The binder covers a surface of a bacterial acetaldehyde dehydrogenase made mostly of loops, where aromatic side chains lie among acidic and basic ones, with strand and helix residues alongside. The binder is a nanobody (VHH). All structures and outcomes here come from a structural model, so they are plausible predictions that no experiment has checked.

Target sequence: MADRKERVVATPAALALIEEIRAEHGDVLFHQSGGCCDGSVPMCYPAGEFRIGDNDILLGMAGGVPVYIGAAQGELWAHTQLILDAAPGRGGTFSLDNGRGTRFVTRGRVFTD

Starting nanobody: DVQLVESGGGLVQPGGSLRLSCAASGFTGDYFFLGWFRQAPGKEREFIGSISVLKGKPFYAVSEKGRFTISRDNSKNTLYLQMNSLRPEDTAVYYCAAAAISSSGRVTDYWGQGTLVTVSS

The predicted pose of the binder on its target:
């Protein structure tokens, strides 16, 4: 239990990719519906076209974009900062970064005192 | 079990048109997107476009140049891909896919077996 300032942060590479996608598609959100380990794939979906479920929580904001995660996963990773990054590759199947040559990735960093 | 079955593939001349269908069934929970992908020999599978279930809005790959149209018949739970002005480089196996809630509660991708489209003289 720590008073953590930011549960989610984004690297400059992720911020650049977010701006490219927003320029093309408008408002977006991130959703991570599962996964337990480093390298879990966050999905970038069009806002208003993907319904946030009752078991999803808002983890935080990255570059002005809401990042949602399942409540159980949020509790499991309560001591870990989620770092949204971008790397070469093909994004998730229905994620808006798919087919762009650069994809979103998540990394974890355990909060320290 | 979620099933996606593509049909309508075949041989077509350059400049021709073809309409693919995808019959979707077996969803036990919410599903969010239906979409079309293709994989040409020796290449990675590429996104063509998708349609959201909530509002029915289509989203196309950035590289898509307007020759393909995605539509959906909600009453038959069928996704369509209308392909016009076909070129030899459109030759590929075309896949239908869905993003849906699995039995584990995760958003999971489901895939059809694919239908072959060959564009040749």
């Amino acid at each position: 239990m720590a008073d953590r300032k930011e549960r989610v942060v984004a690297t400059p590479a992720a911020l650049a990719l977010i701006e490219e996608i927003r320029a093309e598609h408008g408002d977006v959100l991130f959703h991570q519906s599962g996964g337990c380990c480093d390298g879990s794939v966050p999905m970038c979906y069009p806002a208003g076209e993907f319904r946030i479920g009752d078991n999803d929580i808002l983890l935080g904001m990255a570059g002005g974009v809401p990042v949602y995660i399942g409540a159980a996963q949020g509790e499991l990773w309560a001591h870990t900062q989620l770092i949204l990054d971008a790397a070469p590759g093909r994004g998730g199947t229905f994620s808006l970064d798919n087919g762009r040559g650069t994809r979103f990735v998540t990394r974890g960093r355990v909060f320290t005192d | 079990d979620v099933q996606l079955v593509e049909s309508g593939g075949g041989l077509v001349q350059p400049g021709g048109s073809l309409r693919l269908s995808c019959a979707a069934s077996g969803f036990t929970g919410d599903y969010f997107f239906l979409g079309w992908f293709r994989q040409a020999p020796g290449k990675e599978r590429e996104f063509i476009g998708s349609i959201s279930v909530l509002k029915g809005k289509p989203f196309y790959a950035v590289s898509e140049k307007g020759r393909f149209t995605i539509s959906r018949d909600n009453s038959k739970n069928t996704l369509y891909l209308q392909m016009n002005s076909l070129r030899p480089e459109d030759t590929a196996v075309y896949y239908c896919a869905a993003a849906a809630i699995s039995s584990s509660g995760r958003v999971t991708d489901y895939w059809g077996q694919g239908t072959l489209v060959t564009v040749s003289s």

Residues are numbered sequentially along each chain, without an antibody numbering scheme. At the start, the nanobody's CDR1 lies against target Tyr45, Phe50 and Arg51, its CDR2 gathers around target Glu49, and CDR3 and framework residues cover target Thr93 and Phe94. Each variant is compared with its parent, the best design up to that point.

The first variant carries Ala98→Ile in CDR3, where the alanine only grazes target Phe94. It ranks about the same as the parent, which is kept. Isoleucine also makes only marginal contact with Phe94, so its extra bulk seems to add little to the interface.

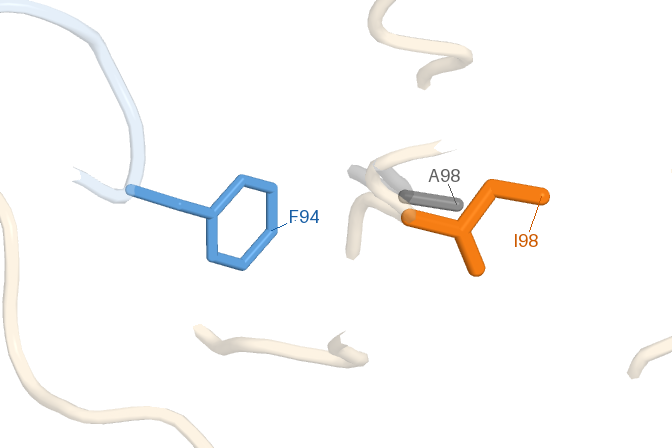
Ala98→Ile beside target Phe94, with the old side chain in gray, the new one in orange and the target in blue. Here and below, any dashes link polar atoms that lie close in one sampled model; the text follows the consensus of the predictions, so the two can differ.

Arg106→Pro replaces a CDR3 residue that rests on target Gly34. The variant is predicted to bind worse. Proline finds no stable contact, and the neighboring binder Val107 loses its packing and backbone hydrogen bond with target Ser33. Proline's restricted backbone may keep this stretch from following the target loop.

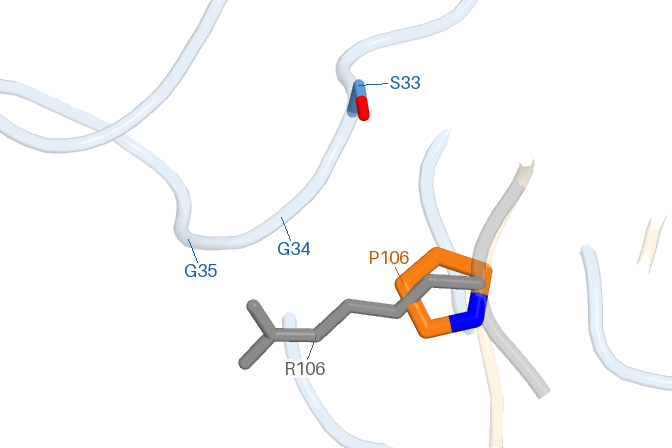
Arg106→Pro with target Ser33, Gly34 and Gly35.

Phe59→Tyr and Ala97→Arg come together. In the parent, Phe59 of CDR2 lies against target Pro46 and Glu49, and Ala97 of CDR3 against target Phe94. The pair ranks far lower. The nanobody cannot be placed reliably, so there are no new contacts to interpret. A long, charged side chain next to Phe94 is a plausible problem, but the tyrosine could also contribute.

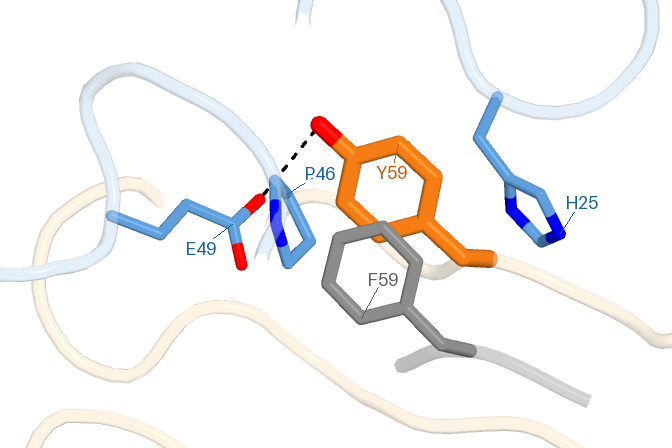
Phe59→Tyr with target His25, Pro46 and Glu49.

Ser52→Tyr and Ala99→Phe put aromatic rings in place of a CDR2 serine that hydrogen-bonds to target Glu49 and a CDR3 alanine that touches target Phe94. This is expected to reduce affinity sharply. No dependable binding arrangement emerges, perhaps because one or both sites lack room for a ring.

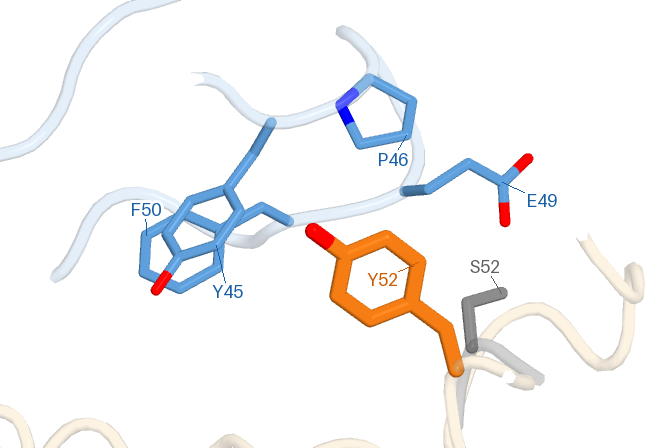
Ser52→Tyr, overlaid on the parent's pose, with target Tyr45, Pro46, Glu49 and Phe50.

The next variant combines Phe32→Asp, Ala97→Met and Asp109→His. Phe32 of CDR1 contacts target Phe50, Ala97 contacts target Phe94, and Asp109 of CDR3 hydrogen-bonds to target Thr93. It ranks far worse, and its position on the target is uncertain. Lost aromatic packing, crowding at Phe94 and a disturbed hydrogen bond are all possible causes.

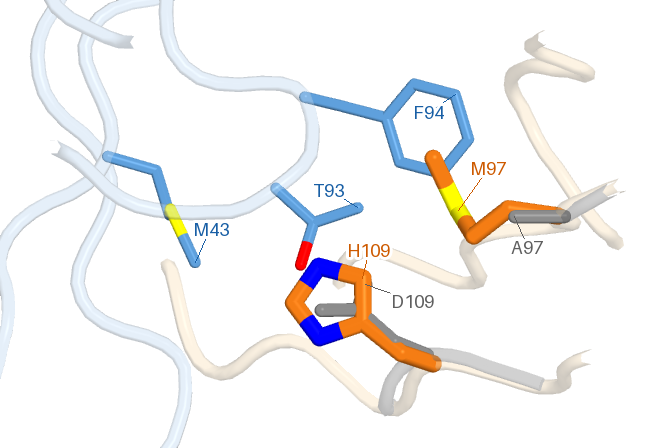
Asp109→His and Ala97→Met, overlaid on the parent's pose, with target Met43, Thr93 and Phe94.

Phe32→Tyr, Phe33→Ile and Gly56→Arg alter CDR1 and CDR2 at once. Phe32 sits on target Phe50, Phe33 spans target Tyr45, Phe50 and Phe94, and Gly56 just brushes target Glu49. The variant is predicted to bind much worse. The modelled complex is too uncertain to show why, although removing a ring that meets several target aromatics is a reasonable suspect.

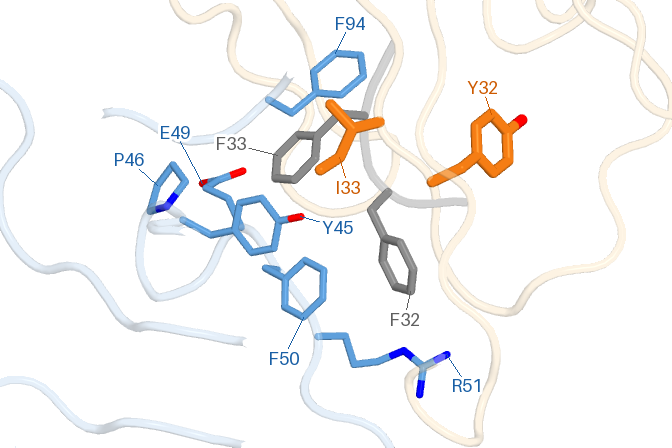
Phe33→Ile and Phe32→Tyr, overlaid on the parent's pose, with target Tyr45, Pro46, Glu49, Phe50, Arg51 and Phe94.

Still on the starting design, Ser50→Tyr and Lys55→Arg in CDR2 are joined by Ala98→Val. Ser50 touches target Phe94, Lys55 lies along target Glu49, and Ala98 is at the fringe of Phe94. This variant ranks higher and becomes the parent. Tyr50 keeps the contact with Phe94 and adds a hydrogen bond to its backbone, Arg55 forms a salt bridge with Glu49, and Val98 remains peripheral. Binder Phe33 also gains contact with Glu49, and framework Phe47 with target Asn98. The new polar bonds are a likely source of the gain, though no mutation is tested alone.

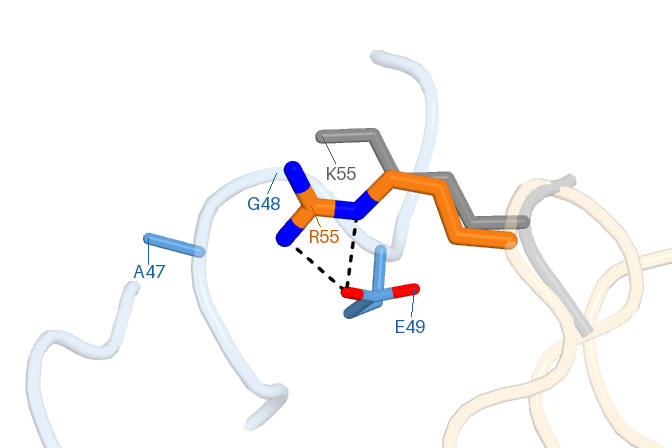
Lys55→Arg with target Ala47, Gly48 and Glu49.

Lys57→Arg is paired with Asp109→Asn. The CDR2 lysine leans on target Glu49, while the aspartate hydrogen-bonds to target Thr93 and lies against both Thr93 and Phe94. The pair is expected to enhance affinity, and both mutations are carried forward. Arg57 makes a salt bridge with Glu49, and Asn109 keeps the Thr93 bond while adding one to target Asp38, although binder Asp30 loses its salt bridge with target Arg51. An amide can donate a hydrogen bond to Asp38 where a carboxylate would be repelled, so either mutation could account for the improvement.

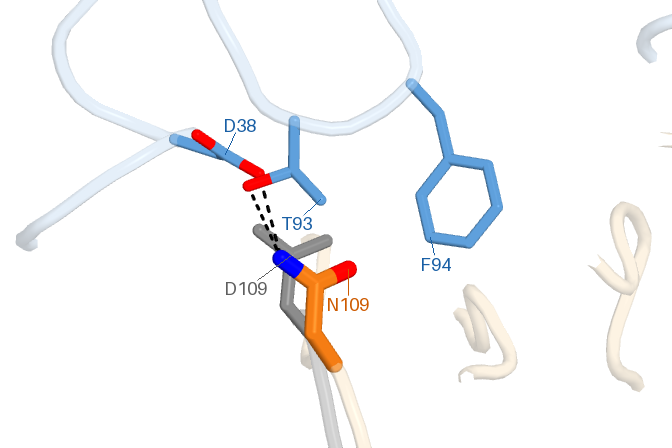
Asp109→Asn with target Asp38, Thr93 and Phe94.

Ile101→Arg changes a CDR3 residue that scarcely reaches target His31 and Phe50. The variant is predicted to bind better and takes over as the parent. Arg101 hydrogen-bonds to the backbone of target Arg51 and forms a salt bridge with target Asp56. Nearby, binder Asp30 regains its salt bridge with Arg51, and binder Phe32 now touches that residue too. The long, positive side chain appears to reach polar partners that isoleucine cannot use.

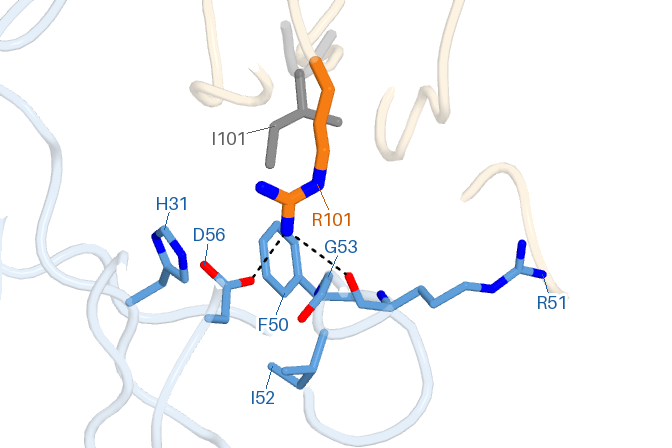
Ile101→Arg with target His31, Phe50, Arg51, Ile52, Gly53 and Asp56.

Phe33→Leu comes with Asn109→Gln. In this parent, Phe33 contacts target Tyr45, Pro46, Glu49, Phe50 and Phe94, while Asn109 hydrogen-bonds to target Asp38 and Thr93 and also touches Cys37 and Phe94. The result ranks far lower. Leucine retains only Pro46 and Phe94, and glutamine lies on Thr93 and Phe94 without the hydrogen bonds. Both sites give something up, so the penalty may be shared.

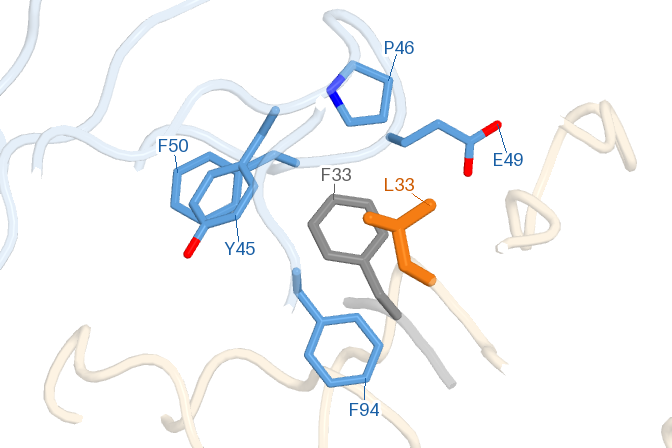
Phe33→Leu with target Tyr45, Pro46, Glu49, Phe50 and Phe94.

Tyr50→Met and Ser52→Arg replace CDR2 residues that hydrogen-bond to the target, the tyrosine to the Phe94 backbone and the serine to Glu49. Predicted binding is much worse. Met50 touches target Pro46, Phe94 and Leu96 but lacks the hydrogen bond. Arg52 bonds to the backbone of target Gly48 and forms a salt bridge with Glu49, while binder Arg57 loses its own. The added arginine may simply displace an existing partner of the glutamate.

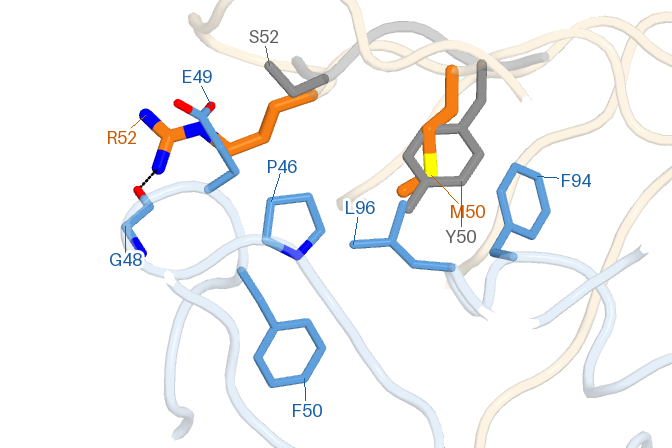
Tyr50→Met and Ser52→Arg with target Pro46, Gly48, Glu49, Phe50, Phe94 and Leu96.

Phe33→Ile, now by itself, replaces the ring lying among target Tyr45, Pro46, Glu49, Phe50 and Phe94. It ranks far worse than the parent. Isoleucine reaches only Tyr45 and Phe94, and the salt bridges from binder Asp30 to target Arg51 and from binder Arg55 to Glu49 disappear. As with leucine, a smaller, branched side chain seems unable to cover the patch that the flat ring does.

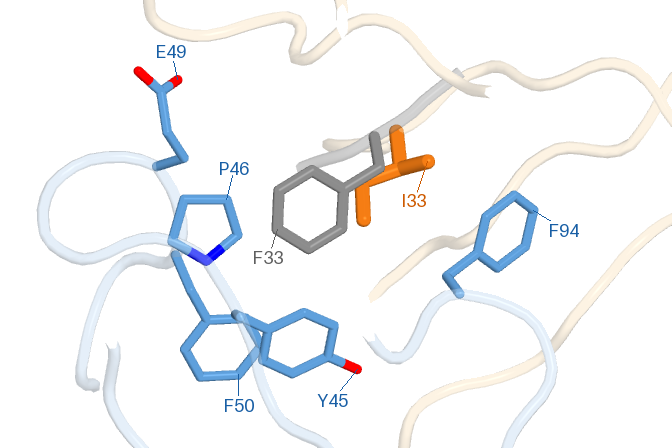
Phe33→Ile with target Tyr45, Pro46, Glu49, Phe50 and Phe94.

Ser52→Lys puts a positive charge where the serine hydrogen-bonds to target Glu49. The mutation is expected to reduce affinity greatly. Lysine touches Glu49 but forms neither a hydrogen bond nor a salt bridge, and binder Arg57 loses its hold on that residue. Fit appears to matter more here than complementary charge.

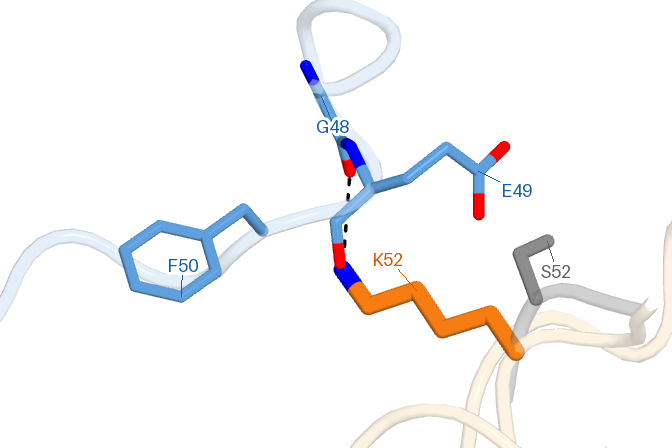
Ser52→Lys with target Gly48, Glu49 and Phe50.

Ser52→Phe and Arg57→Tyr both change partners of target Glu49, and in this parent Arg57 also hydrogen-bonds to the backbone of target His25. The variant ranks much lower. Phe52 rests on target Pro46 and Glu49 with no hydrogen bond, and Tyr57 makes no lasting contact. Binder Phe33 and Phe59 both lose Pro46, which suggests that the ring at position 52 intrudes on its neighbors, on top of the loss of polar bonds.

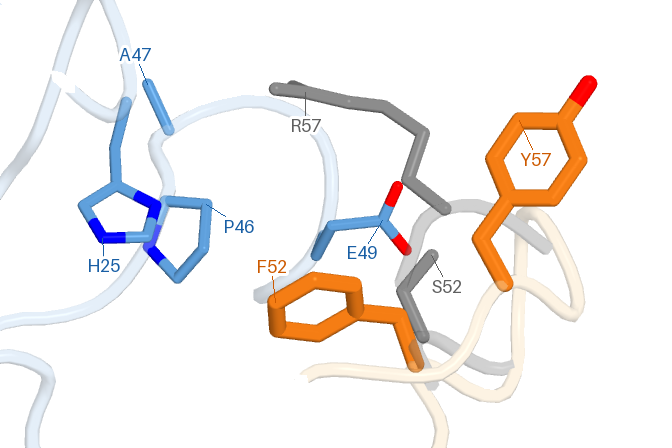
Ser52→Phe and Arg57→Tyr with target His25, Pro46, Ala47 and Glu49.

Ser52→Asn swaps the hydroxyl bonded to target Glu49 for a somewhat larger amide. The variant is predicted to bind far worse. Asparagine bonds to the backbone of Glu49 instead, binder Phe33 and Arg57 lose their packing against that residue, and binder Tyr50 loses its hydrogen bond to target Phe94. Even a modest increase in size seems to unsettle the surrounding contacts.

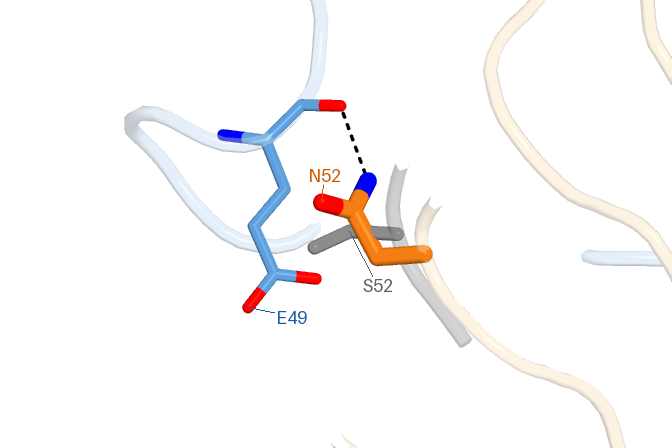
Ser52→Asn with target Glu49.

Phe32→Leu is combined with Asn109→Asp, a return to the starting residue. Phe32 lies against target Phe50 and Arg51, and Asn109 hydrogen-bonds to target Asp38 and Thr93. This variant ranks lower. Leu32 keeps only Phe50, Asp109 holds Thr93 and Phe94 but loses target Asp38 and Cys37, and binder Arg57 loses its salt bridge with target Glu49. Reduced packing and a negative charge near Asp38 may both contribute.

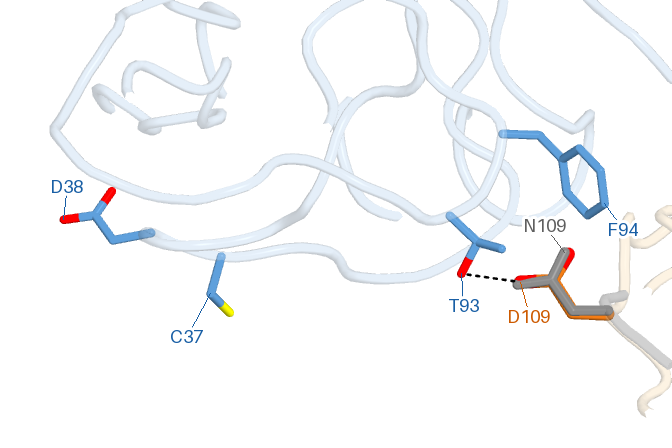
Asn109→Asp with target Cys37, Asp38, Thr93 and Phe94.

The best design overall is the parent formed by adding Ile101→Arg, which also carries Ser50→Tyr, Lys55→Arg, Lys57→Arg, Ala98→Val and Asp109→Asn. It ranks far higher than the starting nanobody, and its interface is predicted with confidence.

Final nanobody: DVQLVESGGGLVQPGGSLRLSCAASGFTGDYFFLGWFRQAPGKEREFIGYISVLRGRPFYAVSEKGRFTISRDNSKNTLYLQMNSLRPEDTAVYYCAVAARSSSGRVTNYWGQGTLVTVSS

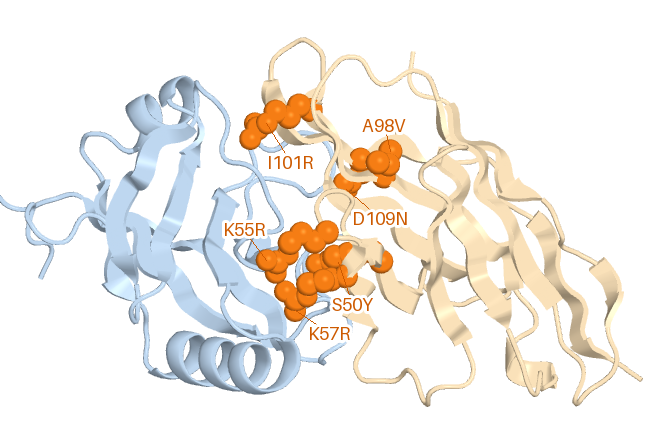
The whole final complex, with the target in pale blue, the binder in pale orange and the side chains that differ from the start as orange spheres.

Against this target, the predictions favor an aromatic center surrounded by well-fitted polar contacts. The clearest preferences, each supported by a single mutation, are phenylalanine at binder position 33 to span target Tyr45, Phe50 and Phe94, a small serine at 52 to hydrogen-bond to target Glu49, and arginine at 101 to reach target Asp56 and the Arg51 backbone. With evidence only from combined mutations, they also favor arginines at 55 and 57 around Glu49, tyrosine at 50 against Phe94, phenylalanine at 32 against Phe50 and Arg51, and asparagine at 109 between target Asp38 and Thr93.

The predictions disfavor branched aliphatic residues at binder position 33, proline at 106, and every larger residue tried at 52, even those whose charge complements Glu49. Bulk at 97 and 99, which face target Phe94, appears only in combinations that rank far lower, so alanine is the safer choice at both.